Mutating an antibody against a lipoyl domain

The starting design is an antibody Fv that sits along an extended stretch of its target, a lipoyl domain-containing protein from Hyphomicrobiales. All structures and binding outcomes here are computed by a prediction model, not measured.

Target: MQTPVVLQTLGNDIEEAEVNEWLKSEGDWVTQGEVLILIATPKVSLEVEAPVTGRLVKICASAGELAAVGSTLGIIES

Starting design: VH: EVQLVESGGGVVQPGRSLRLSCAASGFTFSDSYSHWVRQAPGKGLEWVAVITHDGNRQYYADSVKGRFTISRDNSKSTLYLQMNNLRAEDTAVYYCARMLIYKEGLIYHVTLYFDYWGQGTLVTVSS VL: QSVLTQPPSVSAAPGQKVTISCSGSSSNIGKYTVSWYQQLPGTAPKLLIYDDDERFSGIPDRFSGSKSGTSATLGITGLQTGDEADYYCGTHDASLGQYVFGGGTKLTVL

This is the structural model for those sequences.
Amino acid sequence: MQTPVVLQTLGNDIEEAEVNEWLKSEGDWVTQGEVLILIATPKVSLEVEAPVTGRLVKICASAGELAAVGSTLGIIES
Amino acid sequence: EVQLVESGGGVVQPGRSLRLSCAASGFTFSDSYSHWVRQAPGKGLEWVAVITHDGNRQYYADSVKGRFTISRDNSKSTLYLQMNNLRAEDTAVYYCARMLIYKEGLIYHVTLYFDYWGQGTLVTVSS
Amino acid sequence: QSVLTQPPSVSAAPGQKVTISCSGSSSNIGKYTVSWYQQLPGTAPKLLIYDDDERFSGIPDRFSGSKSGTSATLGITGLQTGDEADYYCGTHDASLGQYVFGGGTKLTVL
Repeated sequence: MQTPVVLQTLGNDIEEAEVNEWLKSEGDWVTQGEVLILIATPKVSLEVEAPVTGRLVKICASAGELAAVGSTLGIIES
Repeated sequence: EVQLVESGGGVVQPGRSLRLSCAASGFTFSDSYSHWVRQAPGKGLEWVAVITHDGNRQYYADSVKGRFTISRDNSKSTLYLQMNNLRAEDTAVYYCARMLIYKEGLIYHVTLYFDYWGQGTLVTVSS
Repeated sequence: QSVLTQPPSVSAAPGQKVTISCSGSSSNIGKYTVSWYQQLPGTAPKLLIYDDDERFSGIPDRFSGSKSGTSATLGITGLQTGDEADYYCGTHDASLGQYVFGGGTKLTVL
């Protein structure tokens, strides 16, 4: 079963954010609730948690890239 | 009311160690990143260290890396700073300060400003 | 050796207006919002302005913030003797990966 890690709405008409760092690599095992990604807007730093336990099989938005709200940042296979 | 109260300051000789505490009340301590900021007498503010709300990640200013360790105990609503191998230039008032977090869905939002500060504790490193 | 540059001091008479500048770079002010802190003599800093131009709770509208490019400005109108304090700008810096403060500005009300 593959579960997308989605950049959820950020409020305040914010449409995108910069991916600062992935704390895990492709192939790593992750636990539900574990922080996977640090992202930022000009106003806030953001921590994105794993939605499920499984293996991070794909990073879709790499560090340094802008990601749109609603887009998939990565994929977890459980 | 939100309160942050530092303690543990004092006069110590160079090379010695000191542990500071910051007691938090009036809010859920685990809903914040906790920081130490210091101010040498007559000087400006210098950021020292941060620890994330869950305690899992810590970051330090270059001037203190390898000598200072930030930690927290969320069950006691307390932030700590272990300061080893103290130097004269570490003499300062040490403040704890908070950055609030908000969780929406699976995302923690961390504000990028210090909304509340403690009153500080003085550390003097002198021979 | 502050990453953010502020004038060391400013002064003006009661009732007048003053501005305090904060000069940074594309890695800090150009990328993240700026906050301003007031430190009254013998006290801890307190938040005045966040998100470039938003007043914190209880801060009178005589205090205002603005940003253009890589510079930020704190404005104070209707100066009062109780406004004598040190004022600091602060923001995150992407190159250093940490929060940074300006060197501070001492405001004297003459």

Numbering runs sequentially along each chain. Binder residues are marked heavy or light, and all others are the target's. Heavy CDR-H3 pairs backbone to backbone with the strand from Ser45 to Glu49, while the light chain meets the preceding loop at Pro42 and Lys43. Each trial is compared with the baseline, the best design so far.

Q: Heavy Gly105 in CDR-H3 only grazes Gln8. Is Gly105→Ser predicted to weaken the interaction?

A: No, the predicted interaction is essentially unaffected, and the baseline stays. Serine rests against Gln8, but heavy Leu106 loses its backbone hydrogen bond to that residue, so gain and loss may cancel.

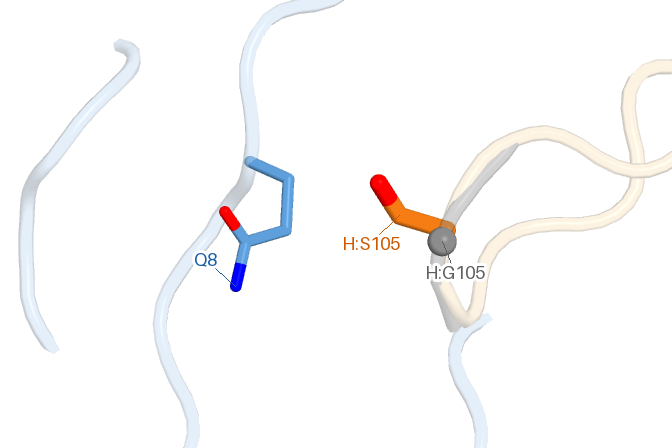
Heavy Gly105→Ser beside Gln8, with the old side chain gray, the new one orange and target residues blue. In every panel, a dashed line is a polar contact in that particular model; the discussion ignores those that don't recur across predictions.

Q: Heavy Arg57 in CDR-H2 lies against Leu23 and Leu38 and forms a salt bridge with Glu47. Light Asp51 in CDR-L2 touches Lys43. Predict the outcome of heavy Arg57→Leu + light Asp51→Ser on complex formation.

A: Complex formation is predicted to be strongly disfavoured, and the pair is dropped. No reliable pose emerges. Both mutations remove a charge near an oppositely charged target residue, but their effects cannot be separated.

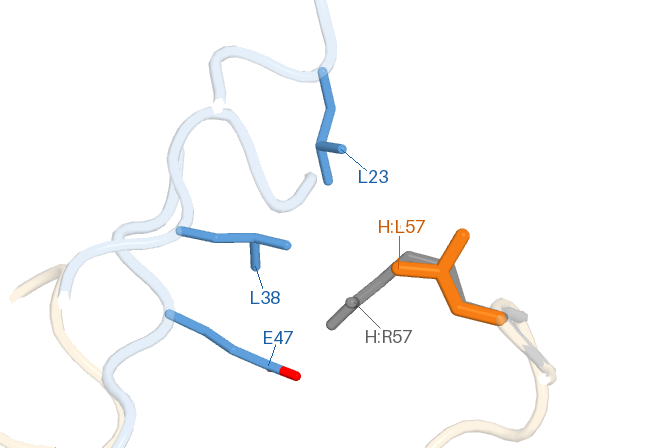
Heavy Arg57→Leu, overlaid on the earlier pose, with Leu23, Leu38 and Glu47.

Q: Would you expect heavy Arg57→Trp alone, at that same site by Leu23, Leu38 and Glu47, to loosen the binder's hold?

A: Yes, the predicted hold loosens greatly, so arginine stays. Again the binder cannot be placed with confidence. Tryptophan, like leucine, is greasy but cannot pair with Glu47's charge, suggesting that the salt bridge matters.

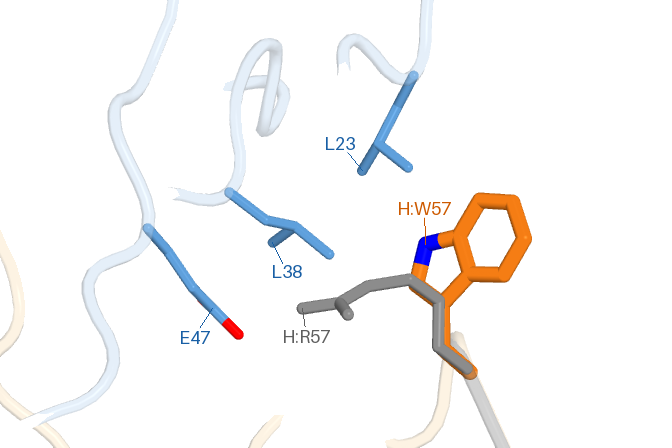
Heavy Arg57→Trp, overlaid on the earlier pose, with Leu23, Leu38 and Glu47.

Q: Heavy Ile107 in CDR-H3 nestles against Leu46 and Val48. Does Ile107→Met leave predicted binding intact?

A: Yes, predicted binding improves, and Met107 joins the baseline. Methionine keeps Val48 and trades Leu46 for Gln8 and Leu10. Its longer, flexible side chain probably reaches further across this largely hydrophobic patch.

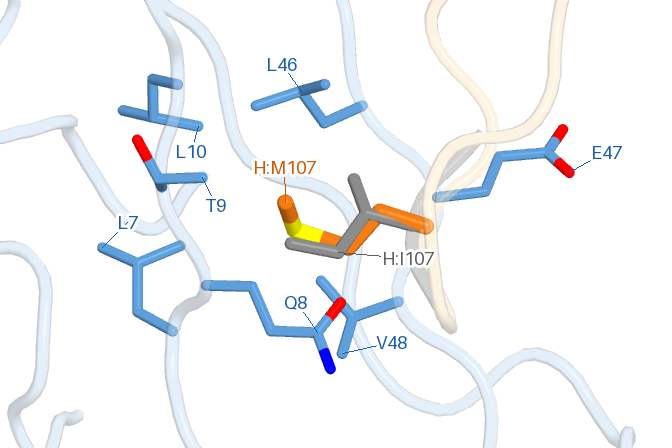
Heavy Ile107→Met among Gln8, Leu10, Leu46 and Val48.

Q: Light Thr33 in CDR-L1 touches Pro42 and Lys43, and hydrogen-bonds to Pro42's backbone through both its own backbone and its hydroxyl. Is Thr33→Phe predicted to weaken the interaction?

A: Yes, the modelled interaction weakens sharply, and the mutation is discarded. No trustworthy pose remains. The ring lacks a hydroxyl and is probably too bulky so near the target's backbone.

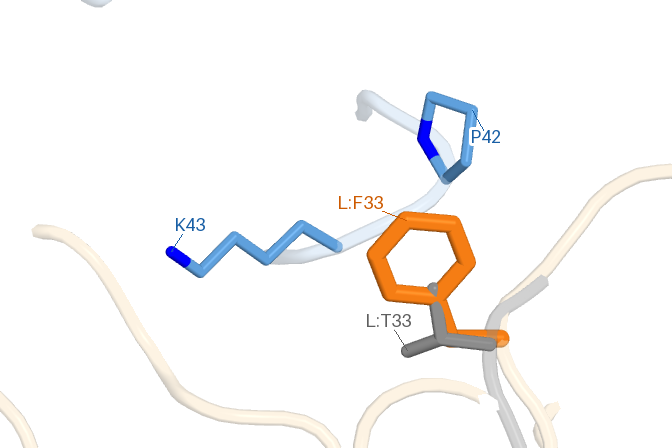
Light Thr33→Phe beside Pro42 and Lys43.

Q: Predict the outcome of light Thr33→Arg, at the same contact with Pro42 and Lys43, on complex formation.

A: Complex formation is predicted to be strongly disfavoured, so threonine stays. The pose is again uncertain. Arginine can donate hydrogen bonds, but is probably too long to replace this one, and it brings positive charge near Lys43.

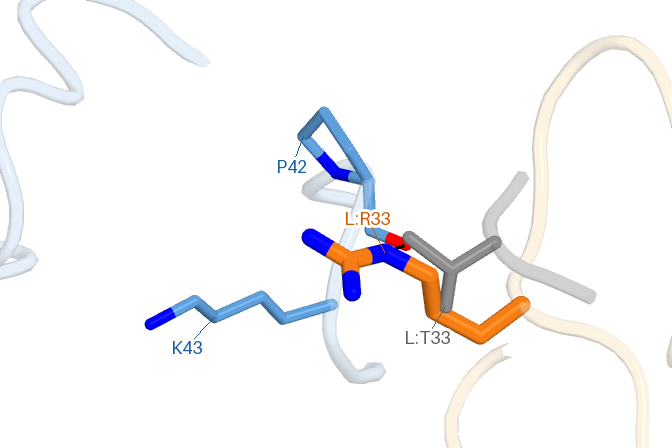
Light Thr33→Arg beside Pro42 and Lys43.

Q: Heavy Val110 in CDR-H3 pairs its backbone with Ser45 and leans on that residue. Would you expect Val110→Thr to loosen the hold?

A: Yes, the predicted hold loosens, and valine is kept. Threonine makes the same contacts, so these do not explain the result. Partly burying a hydroxyl without a partner is one possible cost.

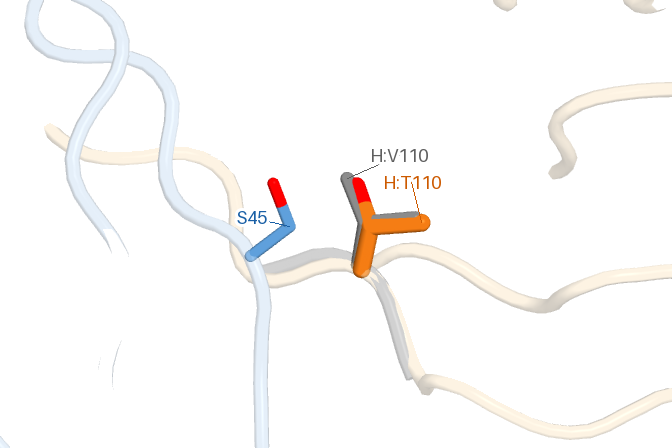
Heavy Val110→Thr beside Ser45.

Q: Heavy Thr52 in CDR-H2 just brushes Glu47. Does Thr52→Glu leave predicted binding intact?

A: No, it impairs predicted binding and is set aside. The new carboxylate sits close to Glu47 and likely repels it. Heavy Arg57 also loses touch with Leu38, and light Tyr32 with Pro42.

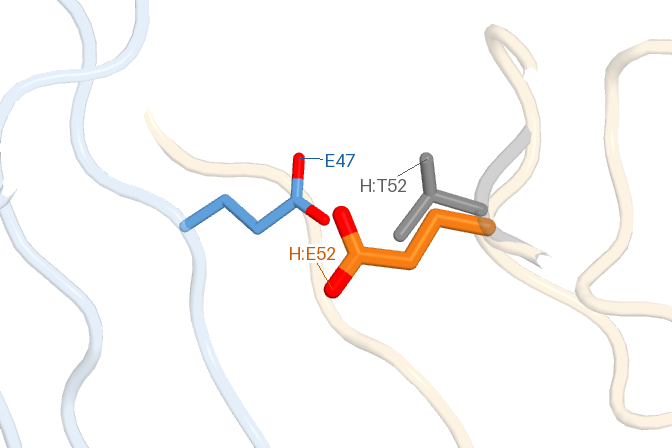
Heavy Thr52→Glu beside Glu47.

Q: Heavy Tyr108 in CDR-H3 pairs its backbone with Glu47 and lies over Glu47 and Glu49. Is Tyr108→Lys predicted to weaken the interaction?

A: No, the predicted interaction tightens, and Lys108 enters the baseline. Lysine keeps the backbone pairing and takes over the salt bridge to Glu49 from heavy Lys103. Heavy His53 gains a hydrogen bond to Glu47, and heavy His109 reaches Val44. A positive charge probably suits this acidic face better than a ring.

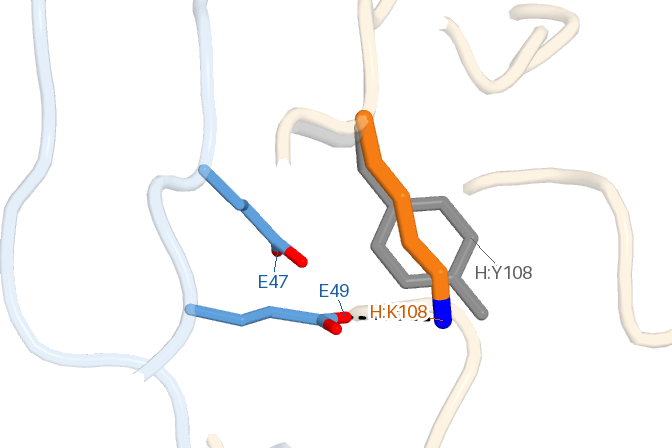
Heavy Tyr108→Lys with Glu47 and Glu49.

Q: Heavy Leu106 in CDR-H3 touches Gln8 and Pro51, and its backbone hydrogen-bonds to Gln8 and Glu49. Light Asp51 rests on Lys43. Predict the outcome of heavy Leu106→Asn + light Asp51→Trp on complex formation.

A: Complex formation is predicted to be favoured, and both are carried forward. Asparagine keeps the backbone bonds and adds side-chain hydrogen bonds to Gln8 and the backbone of Glu49. Tryptophan lies on Lys43 and hydrogen-bonds to its backbone, while heavy Leu112 shifts from Lys43 to Ser45. The added bonds may explain the gain, but this trial cannot apportion it.

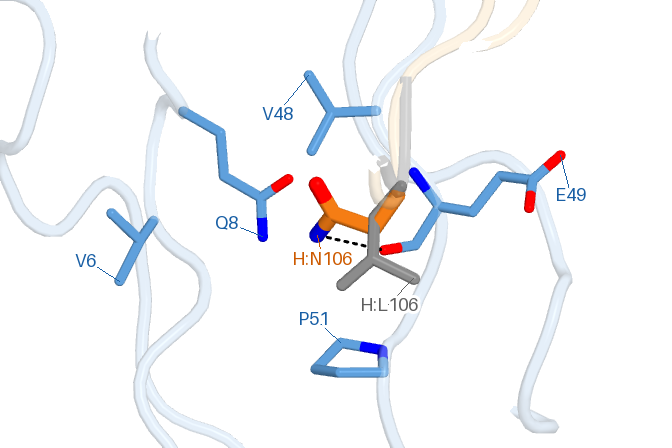
Heavy Leu106→Asn with Gln8, Glu49 and Pro51.

Q: Light Trp51 now touches Lys43 and bonds to its backbone. Would you expect Trp51→Asp to loosen the hold?

A: No, the predicted hold is about the same, and the baseline keeps Trp51. Aspartate still touches Lys43 but lacks the hydrogen bond. Heavy Leu112 returns from Ser45 to Lys43, and heavy Met107 leaves Leu10. Since tryptophan is dispensable, heavy Asn106 probably supplied the previous gain.

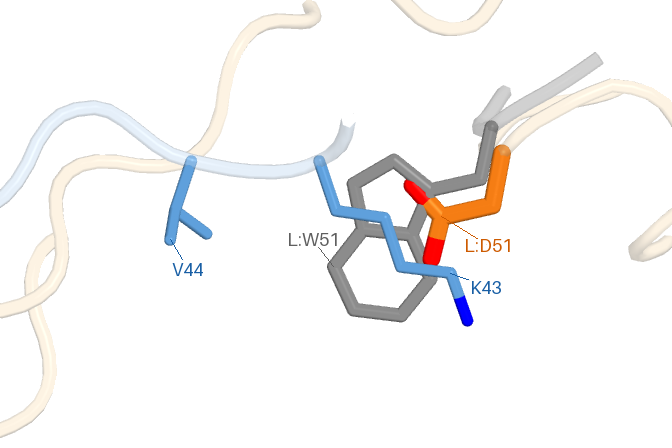
Light Trp51→Asp with Lys43 and Val44.

Q: Light Thr33 still touches Pro42 and Lys43 and holds Pro42 through backbone and hydroxyl. Does Thr33→Ile leave predicted binding intact?

A: No, predicted binding suffers, and threonine remains. Isoleucine keeps the backbone bond and the Lys43 contact but loses the hydroxyl's bond. Light Tyr32 slips off Pro42, and light Trp51 loses its bond to Lys43. Threonine's branched shape alone seems insufficient.

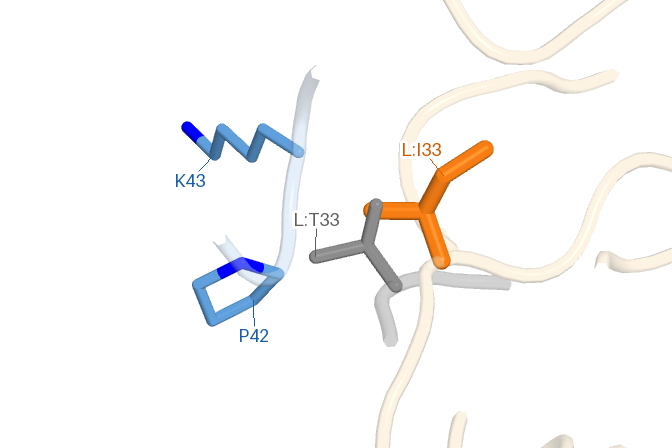
Light Thr33→Ile beside Pro42 and Lys43.

Q: Is light Thr33→Pro, at this same hydrogen-bonded contact with Pro42, predicted to weaken the interaction?

A: Yes, the computed interaction weakens, and the baseline stands. Proline touches Pro42 and Lys43 but, lacking both a backbone NH and a hydroxyl, makes neither hydrogen bond. That probably outweighs some new CDR-H3 packing, especially as heavy Arg57 also leaves Leu23 and Leu38.

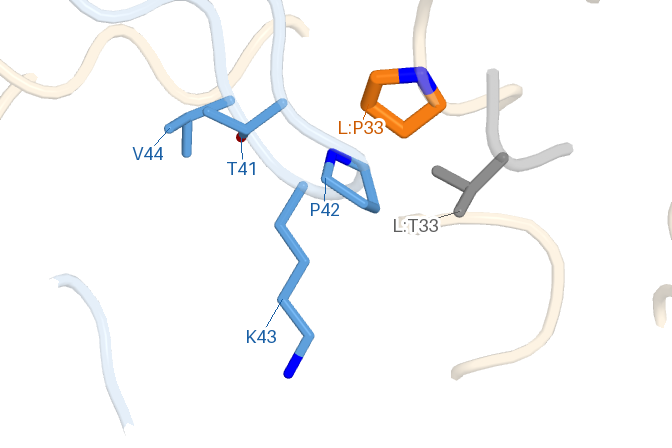
Light Thr33→Pro beside the stretch from Thr41 to Val44.

Q: Light Tyr32 in CDR-L1 lies against Pro42, and light Trp51 touches and hydrogen-bonds to Lys43. Predict the outcome of light Tyr32→Thr + Trp51→Asp on complex formation.

A: Complex formation is predicted to be favoured, and the pair enters the baseline. Thr32 hardly reaches Pro42, Asp51 touches Lys43 without the hydrogen bond, and heavy Leu112 moves back to Lys43. Trp51→Asp alone was neutral, so Tyr32→Thr likely accounts for the gain, though the contacts do not show why.

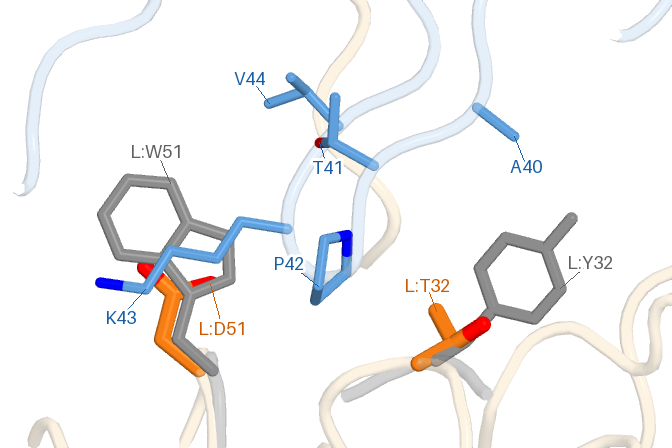
Light Tyr32→Thr + Trp51→Asp beside the stretch from Ala40 to Val44.

Q: Heavy Asn106 hydrogen-bonds to Gln8 and Glu49 through both backbone and side chain. Would you expect Asn106→Glu to loosen the hold?

A: Yes, the predicted hold loosens, so asparagine stays. Glutamate retains only the backbone bond to Gln8, though heavy Met107 gains contact with Leu7. A carboxylate cannot donate hydrogen bonds as the amide does, and nearby Glu49 may repel it.

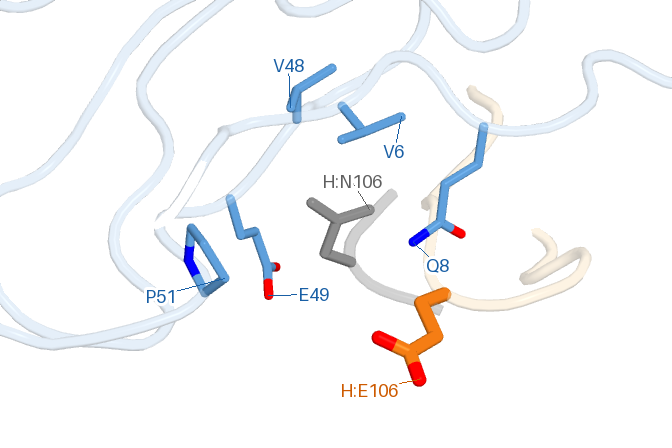
Heavy Asn106→Glu with Gln8, Glu49 and Pro51.

The best design overall carries heavy Leu106→Asn + Ile107→Met + Tyr108→Lys and light Tyr32→Thr, with light Asp51 restored. It is predicted to bind far better than the start, with a confidently modelled interface.

Final design: VH: EVQLVESGGGVVQPGRSLRLSCAASGFTFSDSYSHWVRQAPGKGLEWVAVITHDGNRQYYADSVKGRFTISRDNSKSTLYLQMNNLRAEDTAVYYCARMLIYKEGNMKHVTLYFDYWGQGTLVTVSS VL: QSVLTQPPSVSAAPGQKVTISCSGSSSNIGKTTVSWYQQLPGTAPKLLIYDDDERFSGIPDRFSGSKSGTSATLGITGLQTGDEADYYCGTHDASLGQYVFGGGTKLTVL

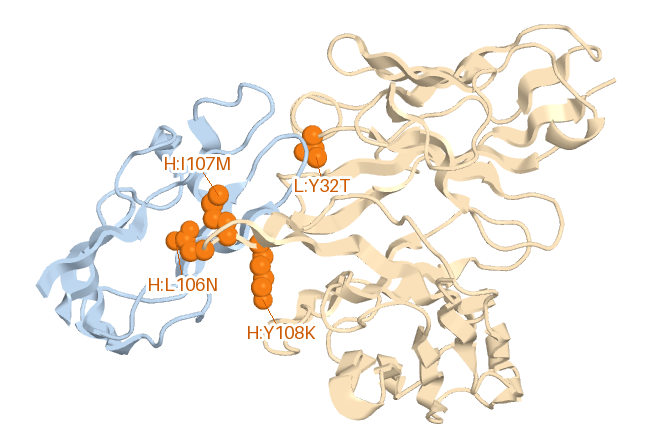
The final complex, with the target pale blue, the binder pale orange and side chains that differ from the start as orange spheres.

The predictions favour a binder that pairs its CDR-H3 backbone with Ser45, Glu47 and Glu49 and meets the two glutamates with positive side chains, heavy Arg57 and Lys108. They prefer a neutral amide at heavy 106, a long, flexible hydrophobic residue at heavy 107 for Leu10 and Val48, and valine over threonine at heavy 110. At the Pro42 loop they favour the small hydroxyl-bearing threonine at light 33 and probably a smaller residue than tyrosine at light 32, while light 51 accepts aspartate or tryptophan. They argue against acidic side chains at heavy 52 and 106, hydrophobic replacements for heavy Arg57, and anything at light 33 that sacrifices its hydrogen bonds to Pro42.